Researcher: The target is a thioesterase domain-containing protein from Alphaproteobacteria.

Target sequence: MTTPNLATEGWRLRDSRQFPNTIGTLWERDIDGLPSLGMICEPGHDNGNGAMHGGIVATLCDIGLGCVVGQFRNPDPHAPRVQSATIQLNISFAGAIFQGQLVESRGRIGRATRSLTFASGELVVGEEVVATMQGVFKVVPIRAPA

Starting binder sequence: GLEELAAQLRGLAETRDQAIRINQIIGVVSLYSRSDDSEEALDIFDQSEEVAEAEFAESNPAAYSVAQDLLDEARALH

Folding the sequences together gives this model.
């Protein structure tokens, strides 16, 4: 098994400092101008049968679409940040992800309105689709700390 | 009611992209039909109709018509 050298393939670390850090190291890169999320399946992701736990797969689906939505809603990094929340996420688990494999997200915007963004995409290992996902994201107020 | 219209709408999808959009709209309608914030719900339904028009009005007018019926039924709850 060959460990991928992600930095030489255009990946950079994604440090969200929040929930995503609890599931392991996340990577990101741009593919055709759209953000792609990446994660290497590690022993801690095991579902008890040598494959990535479906909960981790679902988290990658959510974050993978969320990063595309976030870029879409925030094209100017100097403008005030627009935040969206997931209000619908539908996932089909099409294949197993084994330890050492890099799973990548491929998301896209379908339609958008003033506050709703309709997105869809896939998770892939190499050229193989291992999950499909569709989501609806709603613009939400940025909550001030209590 | 809403469930019968949603089933009818699902049956009108002609492509994979249409099926995805239809299911997303149905999910949004289901979520907001029971909302205690009627102003928000009605606004969300208007935005969902905007999406249905953009996606279906020319390409699948039957689906657009049923989507409008579904949204009108949802509005009637508010």
């Amino acid at each position: 098994m060959t460990t991928p050298n992600l930095a030489t393939e255009g990946w950079r670390l994604r440090d969200s400092r929040q929930f995503p850090n609890t599931i392991g190291t996340l990577w990101e890169r741009d593919i055709d101008g759209l953000p792609s999320l990446g994660m290497i399946c590690e022993p801690g992701h095991d579902n008890g049968n040598g494959a990535m736990h479906g909960g981790i797969v679902a988290t990658l689906c959510d974050i993978g679409l969320g990063c595309v939505v976030g870029q879409f809603r925030n094209p100017d990094p100097h403008a005030p940040r627009v935040q969206s929340a997931t209000i619908q996420l539908n996932i089909s688990f099409a294949g197993a992800i084994f330890q050492g494999q890099l799973v990548e997200s491929r998301g896209r915007i379908g339609r958008a309105t003033r506050s709703l963004t309709f997105a869809s995409g896939e998770l892939v290992v190499g050229e193989e689709v291992v999950a499909t996902m569709q989501g609806v994201f709603k613009v939400v107020p940025i909550r001030a700390p209590a | 009611g809403l469930e019968e219209l949603a089933a009818q709408l699902r049956g009108l999808a002609e492509t994979r992209d249409q099926a995805i959009r239809i299911n997303q709209i149905i999910g949004v309608v289901s979520l907001y039909s029971r909302s205690d914030d009627s102003e928000e719900a009605l606004d969300i339904f208007d935005q969902s109709e905007e999406v249905a028009e953009a996606e279906f009005a020319e390409s699948n007018p039957a689906a657009y018509s049923v989507a409008q019926d579904l949204l009108d039924e949802a509005r009637a709850l508010h």

Modeller: All structures and outcomes here are computed predictions, untested by experiment.

Researcher: Binder R21 rests against target G110 and F118. What does R21M do?

Modeller: It is predicted to improve binding and is carried forward. M21 touches target R111 and F118, while binder Q24 loses a backbone hydrogen bond to target Q88. Removing a positive charge near R111 may help in this setting.

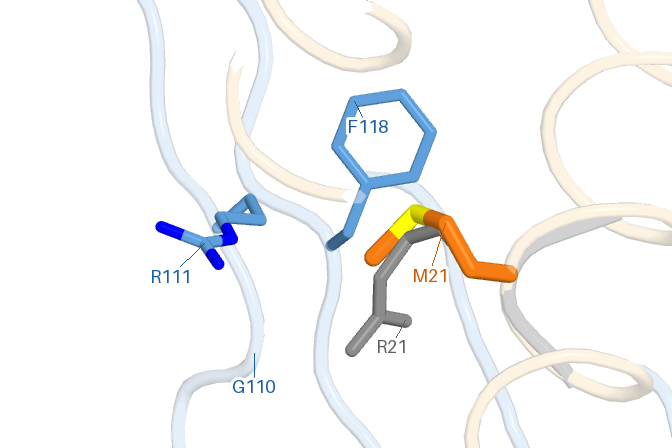
R21M with target G110, R111 and F118, showing the old side chain in gray, the new one in orange and target residues in blue. The close-ups each come from a single predicted structure, whose polar contacts are dashed; the text goes by what most predictions agree on, which may be fewer bonds.

Researcher: Binder S48 only grazes target L116. What about S48L?

Modeller: The calculation favors it, so it joins M21. L48 sits against L116, probably adding useful nonpolar contact beyond serine's reach. Elsewhere, binder V28 gains contact with target I87, and M21 loses its contact with target R111.

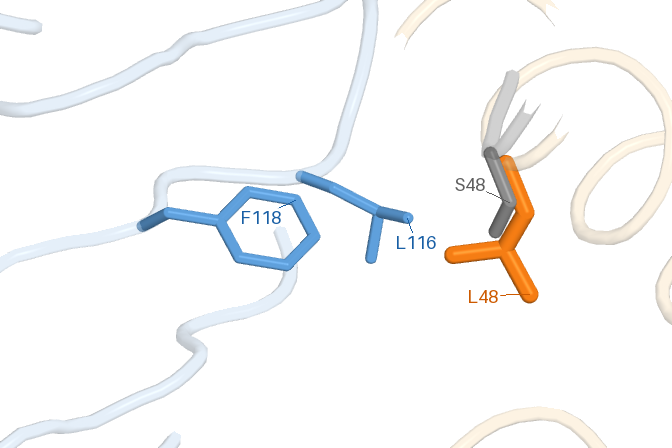
S48L with target L116 and F118.

Researcher: Binder Q24 touches target Q88, F118 and V136, and binder A54 touches target R111. How does Q24Y with A54Y fare?

Modeller: This variant greatly underperforms the best design so far in silico. Y24 contacts target F118 and Q134 through V136, with hydrogen bonds involving backbone atoms to Q88, Q134 and G135. Y54 still meets R111, but binder E55 no longer lies against it. The rings may crowd the interface despite the new bonds, though neither change is isolated.

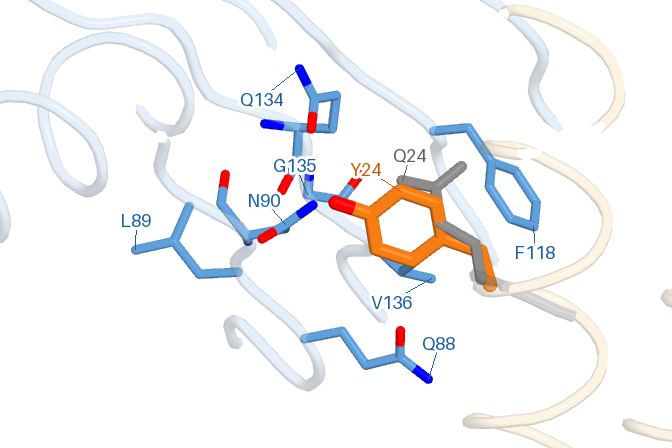
Q24Y with target Q88, L89, N90, F118, Q134, G135 and V136.

Researcher: Binder E53 has no consistent contact with the target. What happens with E53R?

Modeller: The predicted effect is neutral, and the change is not kept. R53 also finds no lasting partner, which may be why reversing the charge matters little here.

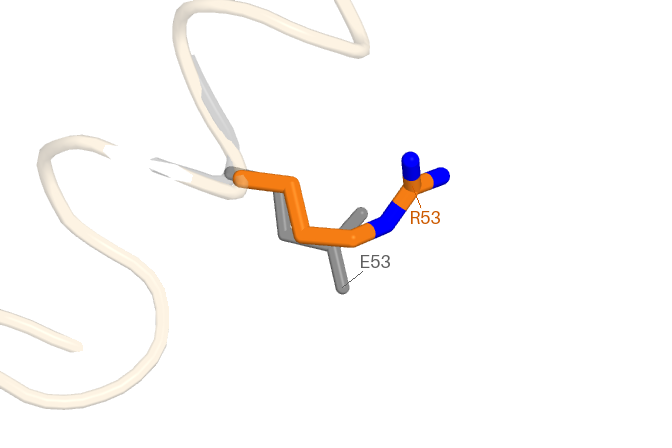
E53R, with no target residue near enough to draw.

Researcher: Binder V28 lies against target I87 and V136. And V28H?

Modeller: It is strongly disfavored by the calculation. H28 keeps those neighbors and adds target Q88, but binder L31 loses I87. Binder Q47 gains a hydrogen bond to the backbone of target L116, and binder E50 meets target T113. A larger, polar ring probably suits this nonpolar patch poorly.

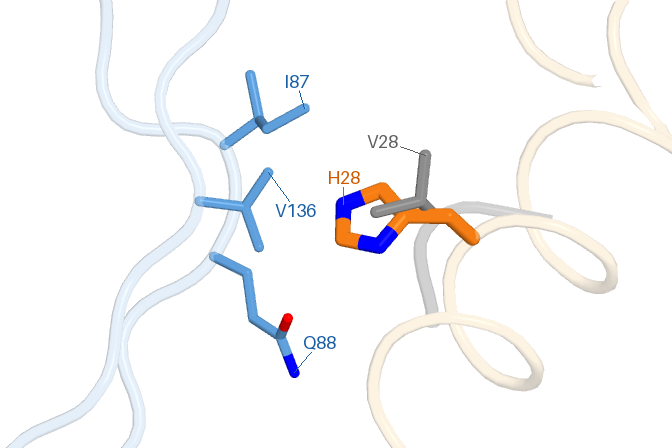
V28H with target I87, Q88 and V136.

Researcher: Binder Q47 touches target T113 and R114, and hydrogen-bonds to T113, S115 and the backbone of R114 and S115. What does Q47N do?

Modeller: It is predicted to impair binding. N47 touches target T113, S115 and L116 and still bonds to T113 and the S115 backbone, but not to the S115 side chain or R114 backbone. Although binder D43 picks up a bond to S115, the shorter amide seems unable to span the whole loop.

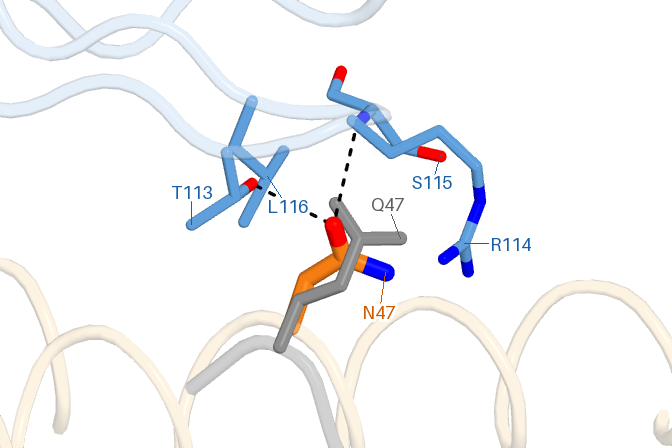
Q47N with target T113, R114, S115 and L116.

Researcher: Binder M21 touches target F118, while binder E53 has no regular partner. What about M21R with E53R?

Modeller: The pair outperforms the best design so far in silico, and both are carried forward with L48. R21 touches F118 and sits near the like charge of target R111, R53 makes no lasting contact, and binder A54 loses R111. These contacts do not explain the gain. Since R21M is favored in the starting design and E53R alone is neutral, the effects seem to depend on the surrounding sequence.

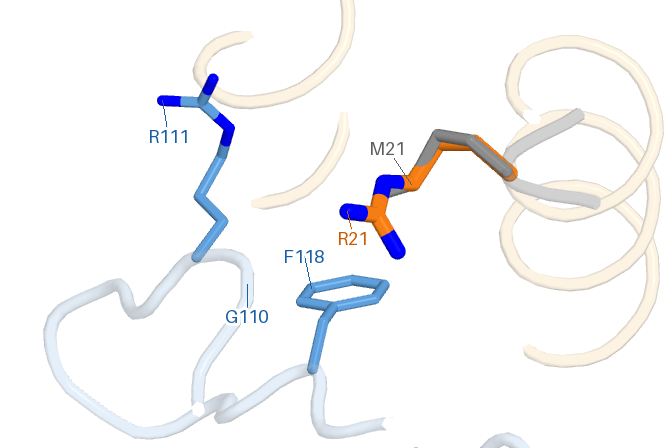
M21R with target G110, R111 and F118.

Researcher: Binder Y32 leans on target K138. How does Y32M fare?

Modeller: Predicted binding is about the same, so Y32 stays. M32 has no persistent target contact, and binder E40 and I44 stop packing against K138. That suggests close packing around this lysine is not essential.

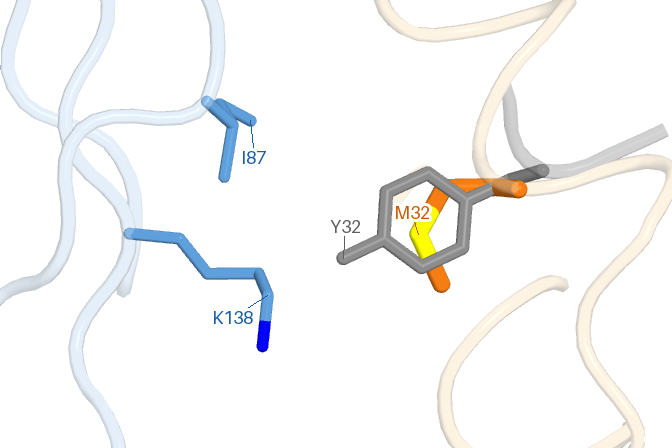
Y32M with target I87 and K138.

Researcher: Binder N23 just brushes target Q88, and binder L31 rests on target I87. What of N23Q with L31M?

Modeller: The variant is level in silico and is not adopted. Q23 remains at the fringe of Q88, and M31 still covers I87. Methionine, flexible and nonpolar, plausibly does leucine's job.

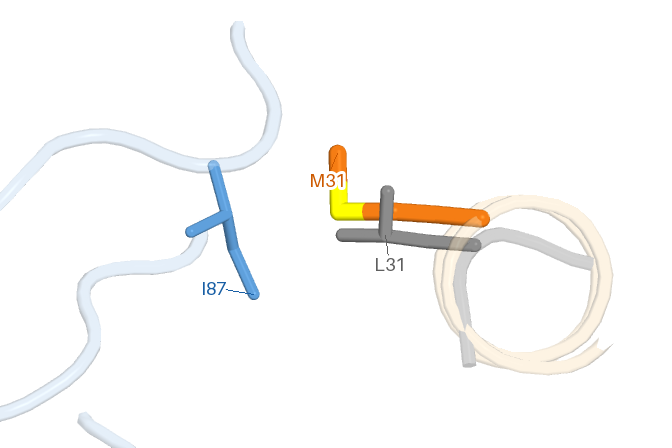
L31M with target I87.

Researcher: Binder E55 lies along target R111 and forms a salt bridge with it. What if E55A accompanies N23Q, at the edge of target Q88?

Modeller: The predicted effect is negative. Q23 again hardly reaches Q88, and A55 loses touch with the target, although binder A54 regains R111. The missing salt bridge is a plausible cause, given that N23Q is tolerated alongside L31M, but no variant isolates E55A.

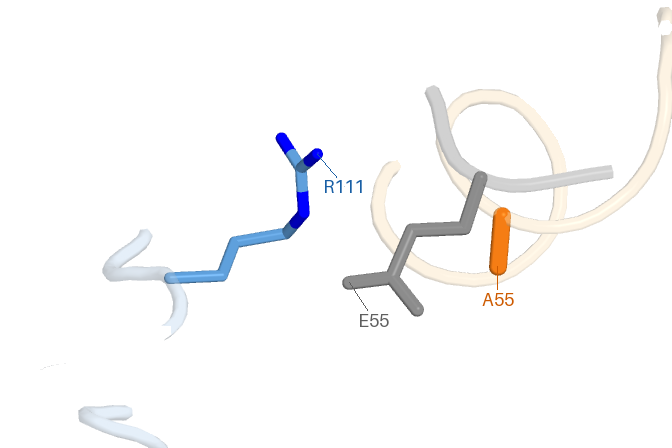
E55A with target R111.

Researcher: Binder G27 and E50 make only glancing contact with target Q88 and T113, respectively. What do G27Q and E50Y do together?

Modeller: They leave predicted binding essentially unchanged, and neither is kept. Q27 touches and hydrogen-bonds to Q88, and Y50 settles against T113. Binder Q24 also bonds to Q88, binder Q47 meets target L116, and binder R21 is no longer close to target R111. The added contacts may merely repay the cost of ordering side chains and displacing water.

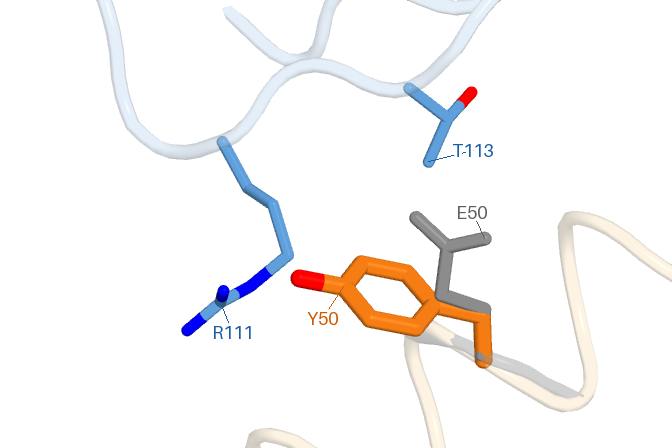
E50Y with target R111 and T113.

Researcher: With binder L31 on target I87 and binder E50 skimming target T113, what about L31W plus E50H?

Modeller: The calculation disfavors the pair. W31 holds no stable target contact, and H50 still only skims T113. Tryptophan may be too bulky to sit against I87, though the two changes cannot be separated.

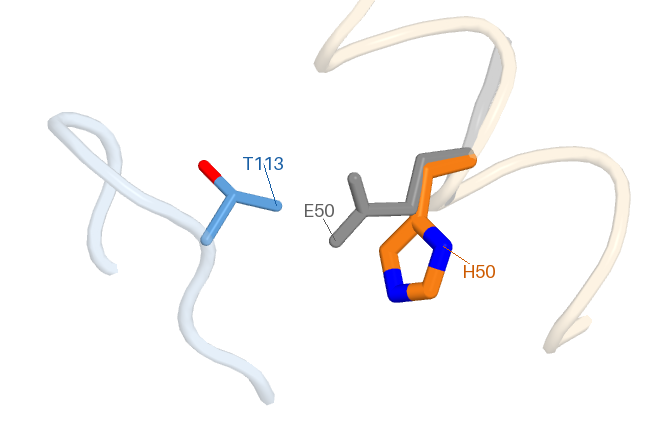
E50H with target T113.

Researcher: Binder Q47 hydrogen-bonds along the target loop from T113 to S115. How does Q47I fare?

Modeller: It is predicted to impair binding severely. I47 touches T113 but makes none of those bonds, and binder L48 loses target L116, while binder N23 gains a backbone hydrogen bond to target Q88. Isoleucine's side chain cannot hydrogen-bond, which probably explains why it costs more than asparagine, which preserves part of the network.

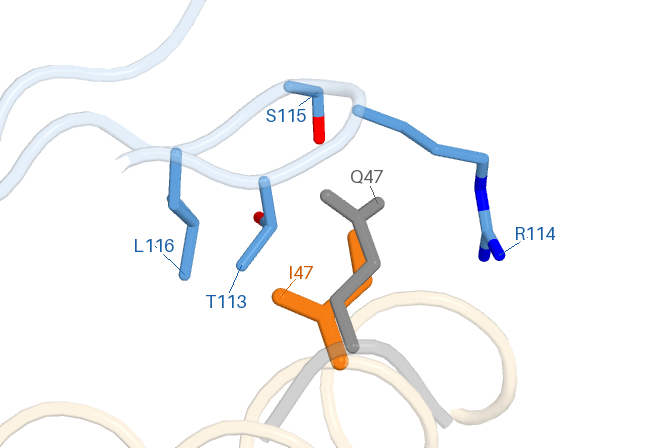
Q47I with target T113, R114, S115 and L116.

Researcher: Binder I20 sits against target Q134. And I20V?

Modeller: The calculation has no real preference, so I20 remains. V20 also reaches Q134, suggesting that isoleucine's extra carbon contributes little.

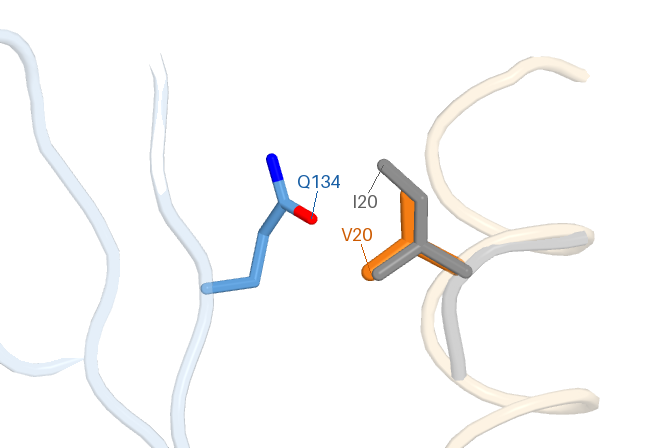
I20V with target Q134.

Researcher: Binder D43 forms a salt bridge with target R114. What does D43S do?

Modeller: The predicted effect is neutral, and D43 stays. S43 hydrogen-bonds to R114, so an uncharged polar partner may be enough for this loop arginine.

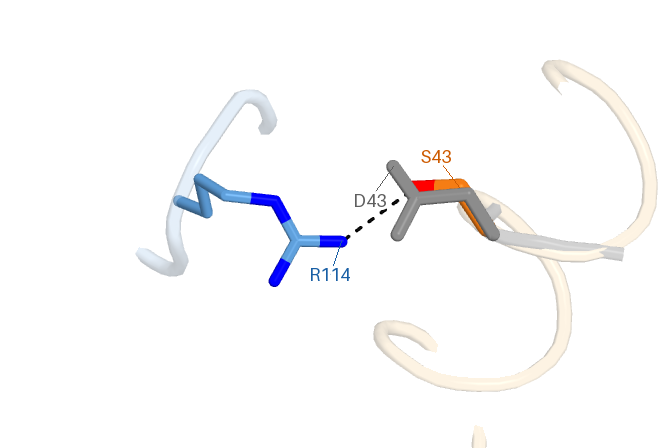
D43S with target R114.

Researcher: Binder I20 touches target Q134, and binder E40 lies against target K138 in a salt bridge. What about I20R with E40Y?

Modeller: This variant underperforms by a wide margin in silico. R20 scarcely reaches Q134, and Y40 only grazes K138, with no salt bridge. Lost packing, lost charge pairing or both could be responsible.

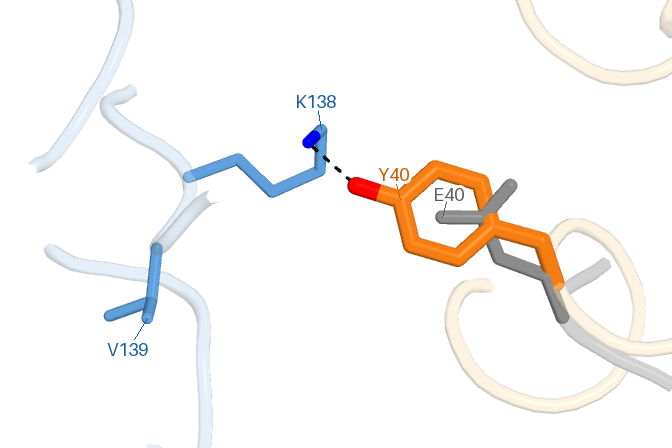
E40Y with target K138 and V139.

Researcher: Which design is best overall?

Modeller: It is the starting binder with S48L and E53R, position 21 having returned to arginine. The calculation strongly favors it over the start, and its interface is predicted with confidence.

Final binder sequence: GLEELAAQLRGLAETRDQAIRINQIIGVVSLYSRSDDSEEALDIFDQLEEVARAEFAESNPAAYSVAQDLLDEARALH

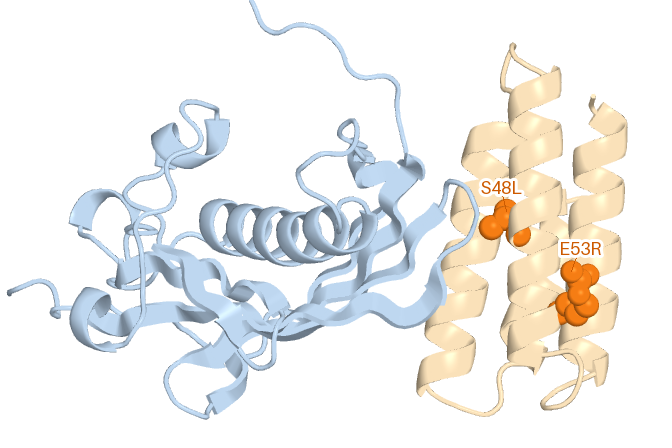
The final complex, with the target in pale blue, the binder in pale orange and the side chains changed by S48L and E53R as orange spheres.

Researcher: What does this target want from a binder?

Modeller: The predictions favor the binder's second and third helices laying nonpolar side chains across the target's strands: L48 and I44 on target L116, V51 on target F118, and V28 and L31 on target I87. Moderate size appears to suit these sites. Methionine is tolerated at binder position 31, as is valine at position 20, opposite target Q134.

Among polar residues, they favor binder Q47, whose long amide side chain bonds along the target's T113 to S115 loop. The best design also keeps Q24 against target Q88, F118 and V136, and pairs its acidic E40 and E55 with target K138 and R111, though those three binder positions are only varied alongside other changes. Aspartate or serine serves at binder position 43, while the preference at 21 seems to depend on context.

The predictions argue against histidine at binder position 28 and a shorter or nonpolar side chain at 47. They also disfavor the combinations that remove the acid at 40 or 55, or put large rings at 24 and 54 or at 31. Extra contacts alone do not ensure better predicted binding: the calculation favors extending the nonpolar fit at target L116 while keeping the neighboring loop's hydrogen bonds intact.